One acidic side chain gives this site its character: a glutamate on a helix, with greasy residues on the same helix and basic ones close by. The target is a bacterial DUF4325 domain-containing protein, and the binder is a nanobody. Structures and outcomes alike are computed estimates; nothing here has been measured.

Target: MSYTIDLELYRTKGAKIFTGRDRGREVRIACKIDSVAEQYDKIDIIIPSDLFSINPSFFEELFINVVKKYKEDKFYEKFNFMNKGEYPYEKPLKEAIKRILRENTALD
Starting nanobody: QVQLVETGGGLVQPGGSLRLSCTASGFSSSFVFMTWYRQAPGKQRELVAVINTRDGSANYTDSVRGRFTISRDNTKNMVYLQMNSLKPEDTAVYYCNVPPVDSWGQGTQVTVSS

Predicted complex (target, then binder):
């Protein structure tokens, strides 16, 4: 069973970038990604077609809880990225995951 | 103690219009996004429309774009969904949600019948 999160729904009209920790947090809460990830085996993330940039800080805040919970391998098994355009989102996504896991390595 | 109350649903013919309202009470904090969802019988609840309260940007799923308009009263925690050119596939219970609220109201039934 899959669930779709379309980032276009959370974009300011005319914006060609996703950036900012505050915006990443706001989108995380609004799209309910943390609870949806518990309910569905697969989550399809749609990357809009006309983006110039997605900042690692945006991805970091969007995915912080699911990356901490599932770790890198399970995260990629669970989240499928559907790029409608040509922006190479993979690099800022990998950077965000590295940042989350580095910060999450402190002993509990 | 957040309460979400949806109203304005009903029975309408294809091509008709309805205006849904949502009252959110029990909060003291501002919301960044306000949303409408819908759930048809036997289907999963799906997002329909989102409004960003800080800049007024409104976005819609493809199935309703051009037909539905989400809006908000900036002075109150109220959100609206104007639904025009209704189709039978729009039949569902409609729910509002104002993140970070995790609970749901009873919803309001919209039935579009030829």

On the target, that glutamate is E26. In the starting design, the binder's V32 and F33 pack against it, and the binder's R54 forms a salt bridge with it. F33 also reaches the target's Y10, V27 and A30, while the binder's P99 rests on I29 and A30. At the other edge, the binder's N59 and S57 hold the stretch from L9 to K13. The basic residues to keep in mind are the target's R11, K13, R23 and K32.

## Round 1: N52I

Q: The binder's N52, in CDR2, makes only slight contact with the target's R23. Relative to the starting design, would N52I be expected to raise or lower binding to the target?

A: Raise it, most likely; the prediction is plainly better, and N52I becomes part of the current lead. The new I52 packs on the target's R11 and T12. The likely reason is that a greasy side chain gains more from this contact than a polar one that was hardly engaged.

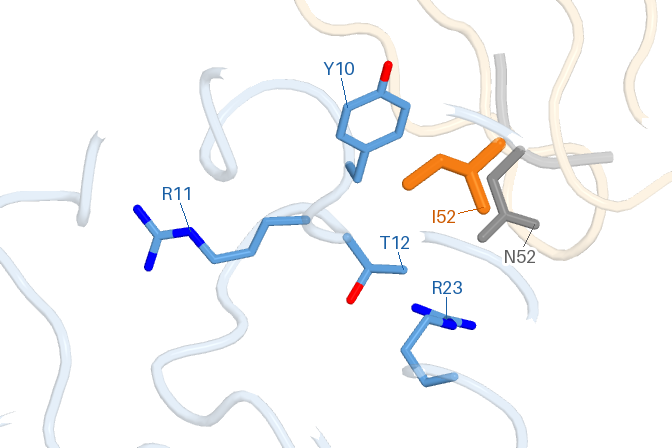
N52I, with the old side chain in gray, the new one in orange and the target's Y10, R11, T12 and R23 in blue. Here and below, any dashes link polar atoms that lie close in one sampled model; the description keeps to bonds found in a majority of the models.

## Round 2: F31S/I52N

Q: The binder's F31, in CDR1, has no steady contact with the target, while I52 packs on R11 and T12. Tell me what F31S/I52N does to predicted affinity for the target.

A: It lowers it, by a large margin, so the current lead stays. Neither S31 nor N52 finds a steady partner, and the binder's D55 and S57 lose their packing on the target's T12. Putting asparagine back at 52 probably costs the greasy contact gained in round 1. What F31S adds to the loss can't be separated here.

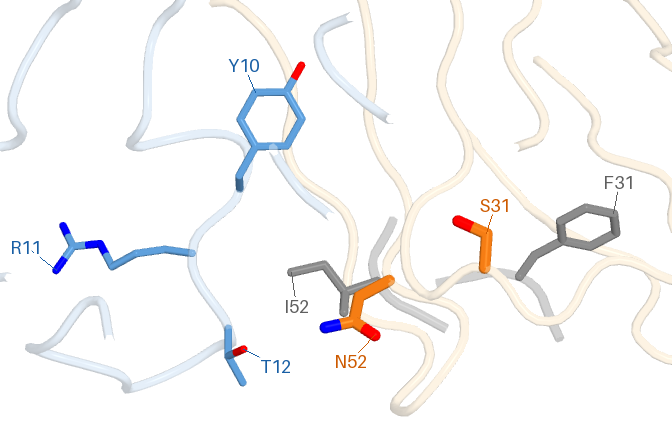
F31S and I52N, shown with the target's Y10, R11 and T12.

## Round 3: N59W

Q: The binder's N59, in CDR2, hydrogen-bonds through its side chain to the backbone of the target's L9 and R11, and packs on L9. Is predicted binding gained or reduced with N59W?

A: Reduced, and heavily; the current lead is kept. The model finds no trustworthy placement for W59, so there are no new contacts to read. Tryptophan is much larger and can't replace both of asparagine's backbone hydrogen bonds, which probably explains the drop.

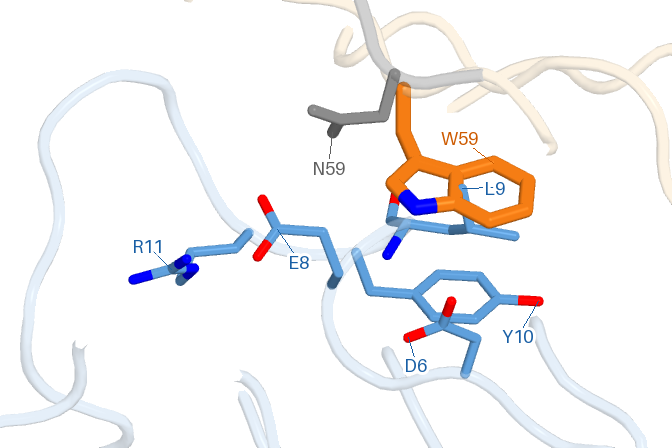
N59W, laid onto the earlier design's pose, beside the target's D6, E8, L9, Y10 and R11.

## Round 4: P100I

Q: The binder's P100, in CDR3, only grazes the target's I29. Does P100I help or hurt?

A: Neither, by the prediction: it ranks about level, and the current lead is unchanged. I100 grazes I29 just as proline did. Elsewhere, the binder's Q44 loses a hydrogen bond to the target's Y40, with no visible penalty. This position seems to carry little of the interface.

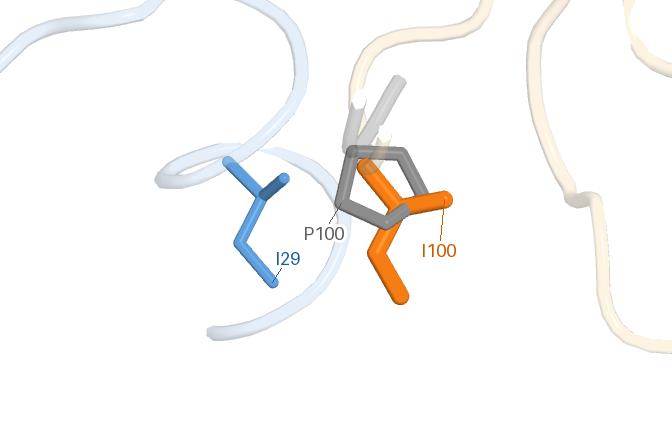
P100I, near the target's I29.

## Round 5: I52K

Q: In the current lead, the binder's I52 packs on the target's R11 and T12. Does predicted binding survive I52K intact?

A: No, it weakens greatly, and the replacement is dropped. The complex can't be modelled with confidence, so K52 has no contacts to report. Lysine brings a positive charge close to the target's R11 and R23, and repulsion between like charges is a likely cause.

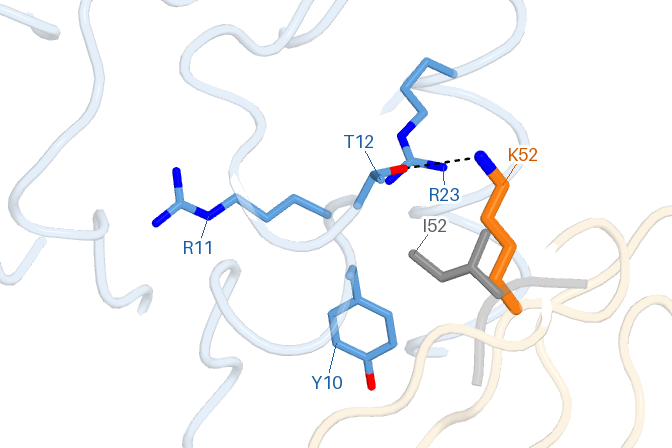
I52K, among the target's Y10, R11, T12 and R23.

## Round 6: N59H/P99M

Q: The binder's N59 holds the backbone of the target's L9 and R11 and packs on L9, while P99, in CDR3, packs on I29 and A30. Classify the effect of N59H/P99M on predicted binding to the target as increased, decreased, or unchanged.

A: Decreased, by a wide margin; the current lead stands. Neither H59 nor M99 can be placed reliably. Losing asparagine's two backbone hydrogen bonds may matter, as in round 3, but the pair was changed together and the blame can't be divided.

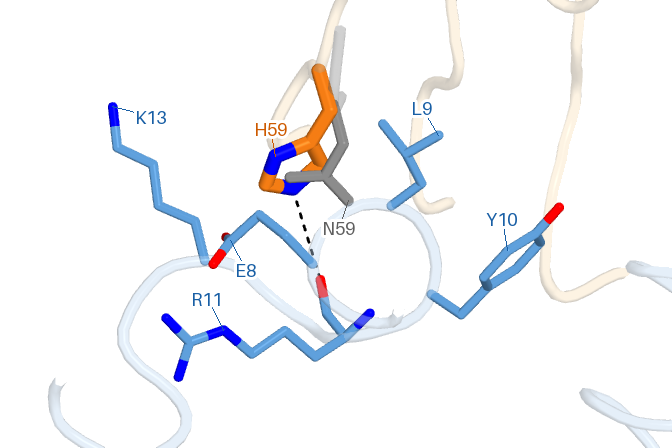
N59H, with the target's E8, L9, Y10, R11 and K13.

## Round 7: F31S/V32Y

Q: The binder's F31 still has no steady contact, and its neighbor V32 packs on the target's E26. Relative to the current lead, would F31S/V32Y be expected to raise or lower binding to the target?

A: Raise it, most likely; the prediction is plainly better, and both replacements join the current lead. Y32 packs on the target's D22, R23 and E26, and its backbone hydrogen-bonds to E26. S31 only grazes E26. The broad aromatic ring probably covers more of the helix than valine could, though the gain belongs to the pair. It comes despite lost contacts elsewhere, including I52's packing on T12.

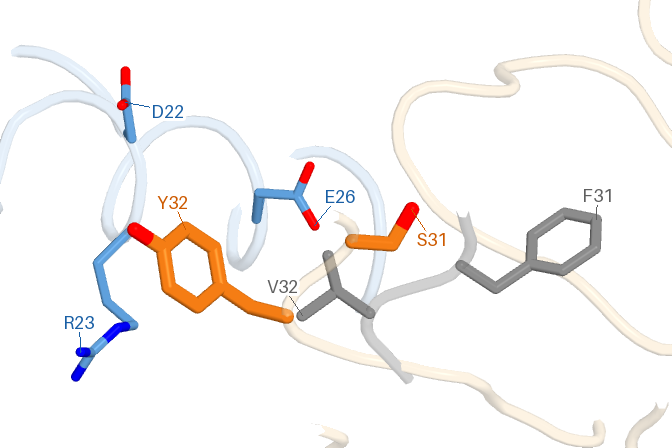
F31S and V32Y, beside the target's D22, R23 and E26.

## Round 8: Y32S/I52V

Q: The binder's Y32 now packs on the target's D22, R23 and E26, and I52 packs on R11. Tell me what Y32S/I52V does to predicted affinity for the target.

A: It lowers it, plainly, and the current lead is kept. S32 hydrogen-bonds to E26 but no longer packs on the helix, and V52 makes only light contact with R11 and T12. Both new side chains are smaller, so lost packing is the likely reason, with the two shares unknown.

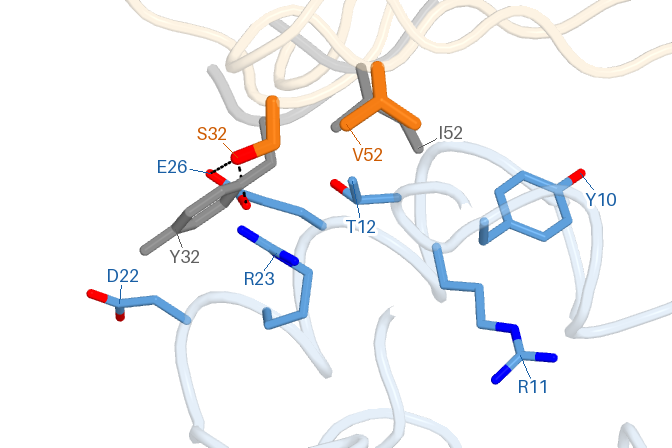
Y32S and I52V, with the target's Y10, R11, T12, D22, R23 and E26.

## Round 9: S57R

Q: The binder's S57, in CDR2, packs on the target's T12. Is predicted binding gained or reduced with S57R?

A: Reduced, and by a lot; the current lead stays. No dependable pose emerges, so R57's partners are unknown. Arginine is far bulkier than serine, and its positive charge would arrive near the target's K13, so crowding, repulsion or both may be at work.

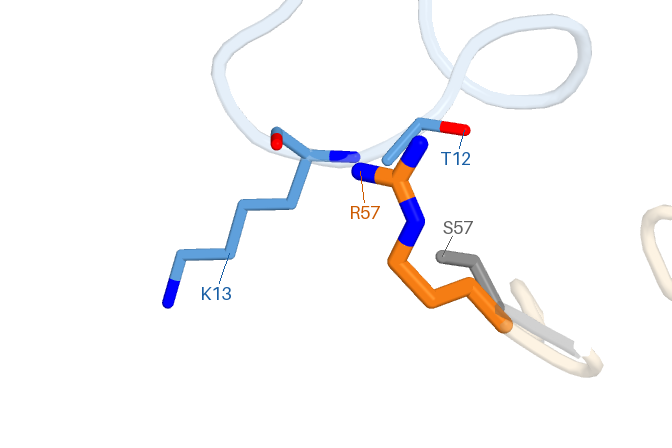
S57R, laid onto the earlier design's pose, near the target's T12 and K13.

## Round 10: Y32F/P100A

Q: The binder's Y32 packs on the target's D22, R23 and E26, with a backbone hydrogen bond to E26, while P100 grazes E26 and I29. Does Y32F/P100A help or hurt?

A: Neither, by the prediction; the two designs rank about level, and the current lead remains. F32 keeps every contact that Y32 had, while A100 has no steady one. The aromatic ring probably matters more here than tyrosine's hydroxyl, unless the two replacements are hiding opposite effects.

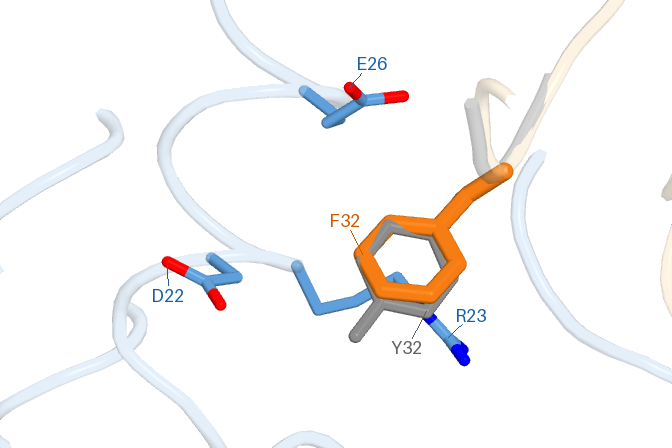
Y32F, against the target's D22, R23 and E26.

## Round 11: V50D/S57D

Q: The binder's V50, in CDR2, packs on the target's Y10, and S57 packs on T12. Does predicted binding survive V50D/S57D intact?

A: No, it weakens severely, and the current lead stands. The model commits to no pose for either aspartate. A charged side chain is a poor substitute for valine against an aromatic ring, which may be part of the story, but the pair doesn't show which replacement does the damage.

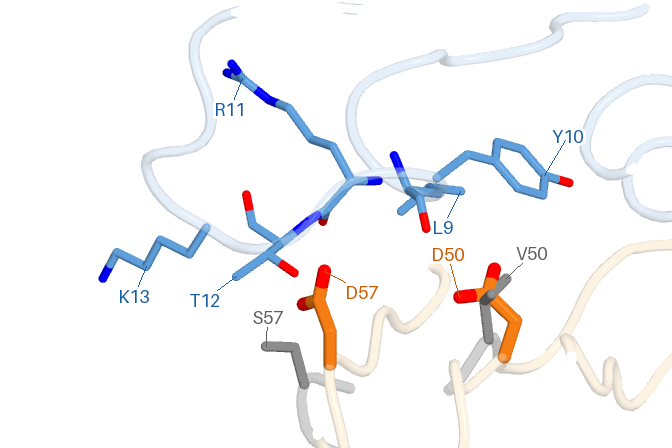
V50D and S57D, laid onto the earlier design's pose, with the target's L9, Y10, R11, T12 and K13.

## Round 12: I52Y

Q: The binder's I52 packs on the target's R11. Classify the effect of I52Y on predicted binding to the target as increased, decreased, or unchanged.

A: Decreased, by a large amount; the current lead is kept. Y52 packs on T12 instead of R11, and the binder's D55 loses its hydrogen bond to T12. These modest shifts don't fully explain so large a drop. Tyrosine's extra bulk is a possible cause, but no more than that.

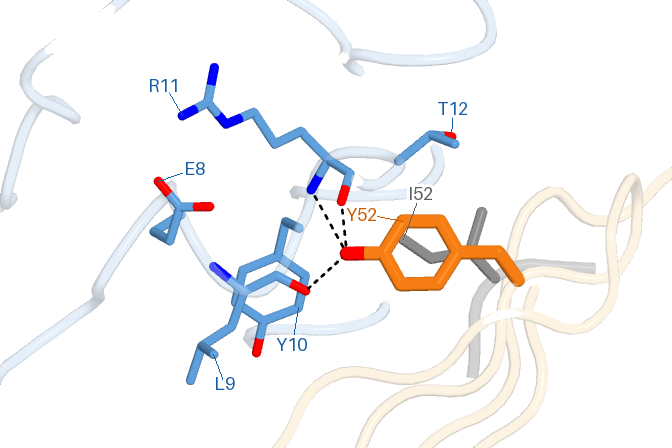
I52Y, among the target's E8, L9, Y10, R11 and T12.

## Round 13: S57P/P99L

Q: The binder's S57 packs on the target's T12, and P99 packs on I29 and A30. Relative to the current lead, would S57P/P99L be expected to raise or lower binding to the target?

A: Lower it, most likely, and far; the current lead stays. Neither P57 nor L99 can be positioned with confidence. Leucine is as greasy as this patch of the target, so polarity doesn't explain the loss, and the contacts can't say which replacement is responsible.

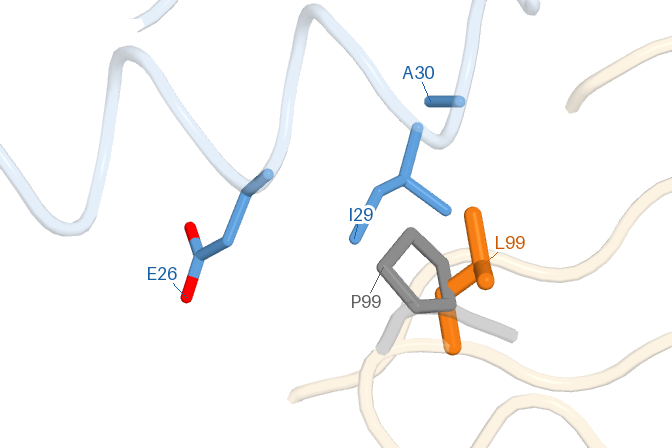
P99L, facing the target's E26, I29 and A30.

## Round 14: V50W

Q: The binder's V50 packs on the target's Y10. Tell me what V50W does to predicted affinity for the target.

A: It lowers it, sharply, and the current lead is unchanged. There is no credible placement for W50. Tryptophan is greasy enough for a tyrosine neighbor but far larger than valine, so a lack of room is the likely problem.

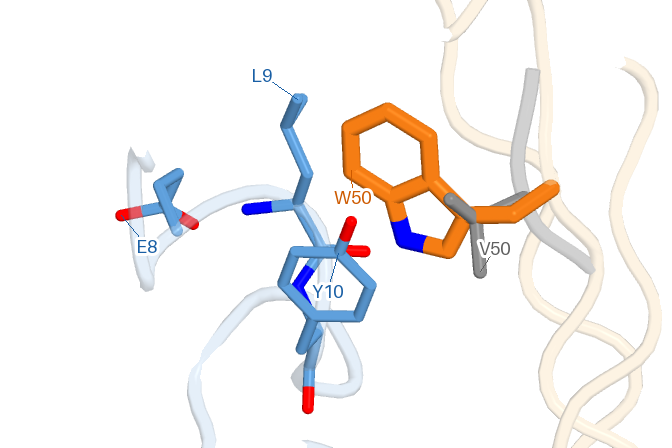
V50W, laid onto the earlier design's pose, near the target's E8, L9 and Y10.

## Round 15: S57A/N59L

Q: The binder's S57 packs on the target's T12, while N59 hydrogen-bonds to the backbone of L9 and R11 and packs on L9. Is predicted binding gained or reduced with S57A/N59L?

A: Reduced, again by a large margin; the current lead holds. The model gives no reliable contacts for A57 or L59. Leucine can't make the side-chain hydrogen bonds that asparagine makes, which is a likely contributor, though the part played by S57A stays open.

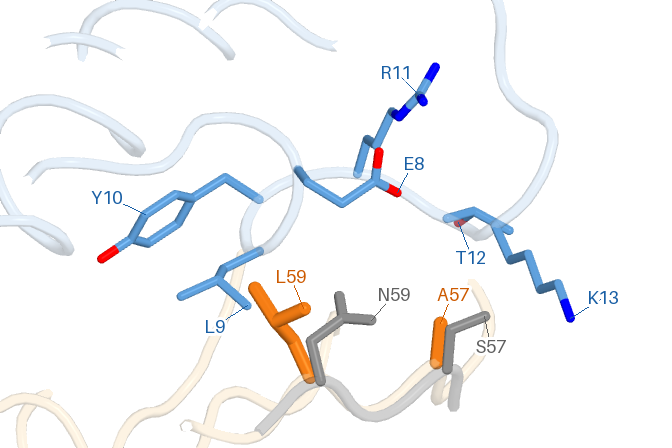
S57A and N59L, laid onto the earlier design's pose, with the target's E8, L9, Y10, R11, T12 and K13.

## Round 16: V50M/P100M

Q: The binder's V50 packs on the target's Y10, and P100 grazes E26 and I29. Does V50M/P100M help or hurt?

A: It hurts, and badly, by the prediction; the current lead remains. Neither methionine has a trustworthy position. Methionine is longer than valine, so crowding at 50 is possible, but the paired replacements leave the cause unsettled.

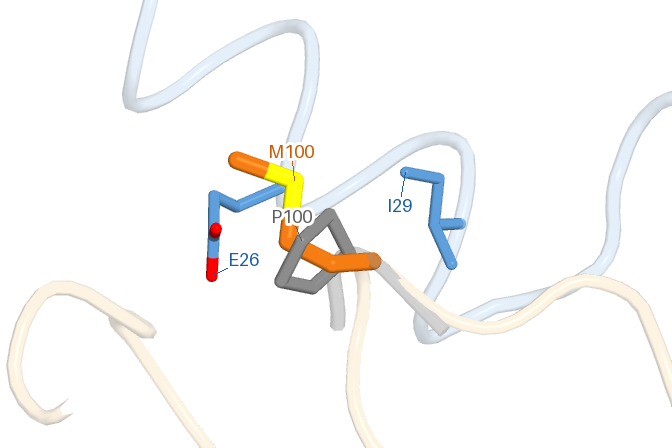
P100M, laid onto the earlier design's pose, near the target's E26 and I29.

## Round 17: P99V

Q: The binder's P99 packs on the target's I29 and A30. Does predicted binding survive P99V intact?

A: Yes, and it improves plainly, so V99 enters the current lead. V99 keeps I29 and A30 and adds packing on E26, while I52 packs on T12 again. Two hydrogen bonds disappear, from Y32's backbone to E26 and from D55 to T12. The wider greasy contact probably outweighs them.

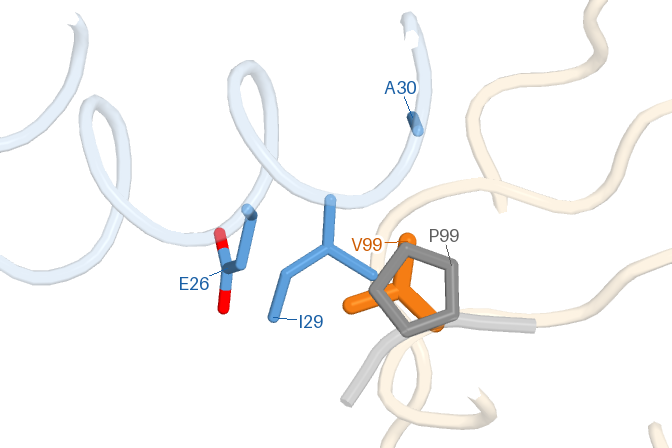
P99V, against the target's E26, I29 and A30.

## Round 18: V99Y

Q: The binder's V99 packs on the target's E26, I29 and A30. Classify the effect of V99Y on predicted binding to the target as increased, decreased, or unchanged.

A: Decreased, plainly; V99 stays in the current lead. Y99 gains a hydrogen bond to the target's R25 and still packs on E26 and I29, but it loses A30. Tyrosine is larger and more polar than valine, and probably suits this small greasy patch less well.

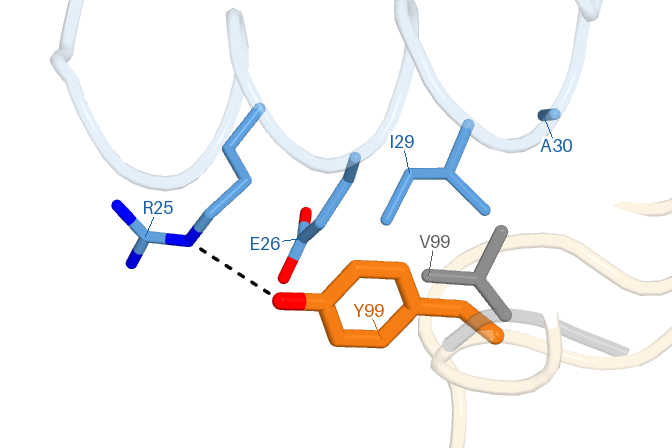
V99Y, with the target's R25, E26, I29 and A30.

## The design that leads

The overall best is the lead from round 17, carrying N52I, F31S, V32Y and P99V. It is predicted to bind far better than the starting design.

Final nanobody: QVQLVETGGGLVQPGGSLRLSCTASGFSSSSYFMTWYRQAPGKQRELVAVIITRDGSANYTDSVRGRFTISRDNTKNMVYLQMNSLKPEDTAVYYCNVVPVDSWGQGTQVTVSS

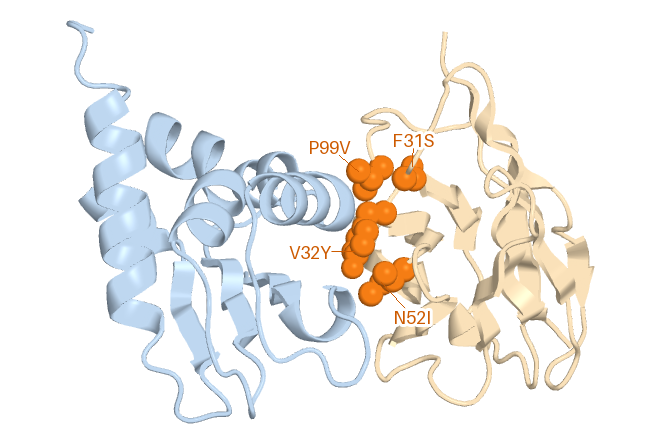
The whole final complex, with the target in pale blue, the binder in pale orange and the side chains that differ from the start as orange spheres.

## What this target wants from a binder

The predictions favor a binder that lays greasy and aromatic side chains along the target's helix around E26, and holds the L9 to T12 edge with small, well-fitted ones.

At binder position 32, they favor an aromatic ring over R23 and E26. Phenylalanine seems to serve as well as tyrosine, though it was tried only alongside P100A. At 99, valine does better than proline or tyrosine against E26, I29 and A30; leucine and methionine appear only in failing pairs, so their own effects are unknown. At 52, isoleucine suits R11 and T12, while asparagine, lysine and tyrosine all fare worse.

Three positions are best left alone. N59 holds the backbone of L9 and R11, and every design that replaces it falls far. V50 fits against Y10, and tryptophan there is costly. S57 sits by T12, and arginine there is costly too. The other replacements at these three positions were tried only in pairs, so the evidence on them is weaker. Position 100 tolerates isoleucine and offers little to gain. F31S appears in one losing pair and one winning pair, so its own effect remains open.

What should be avoided? Added positive charge near R11, K13 and R23, and large side chains at 50, 52 and 59. F33, Y37, N97, V101 and W104 also touch the target in the final model, but no round tests them, so keeping them is the cautious choice.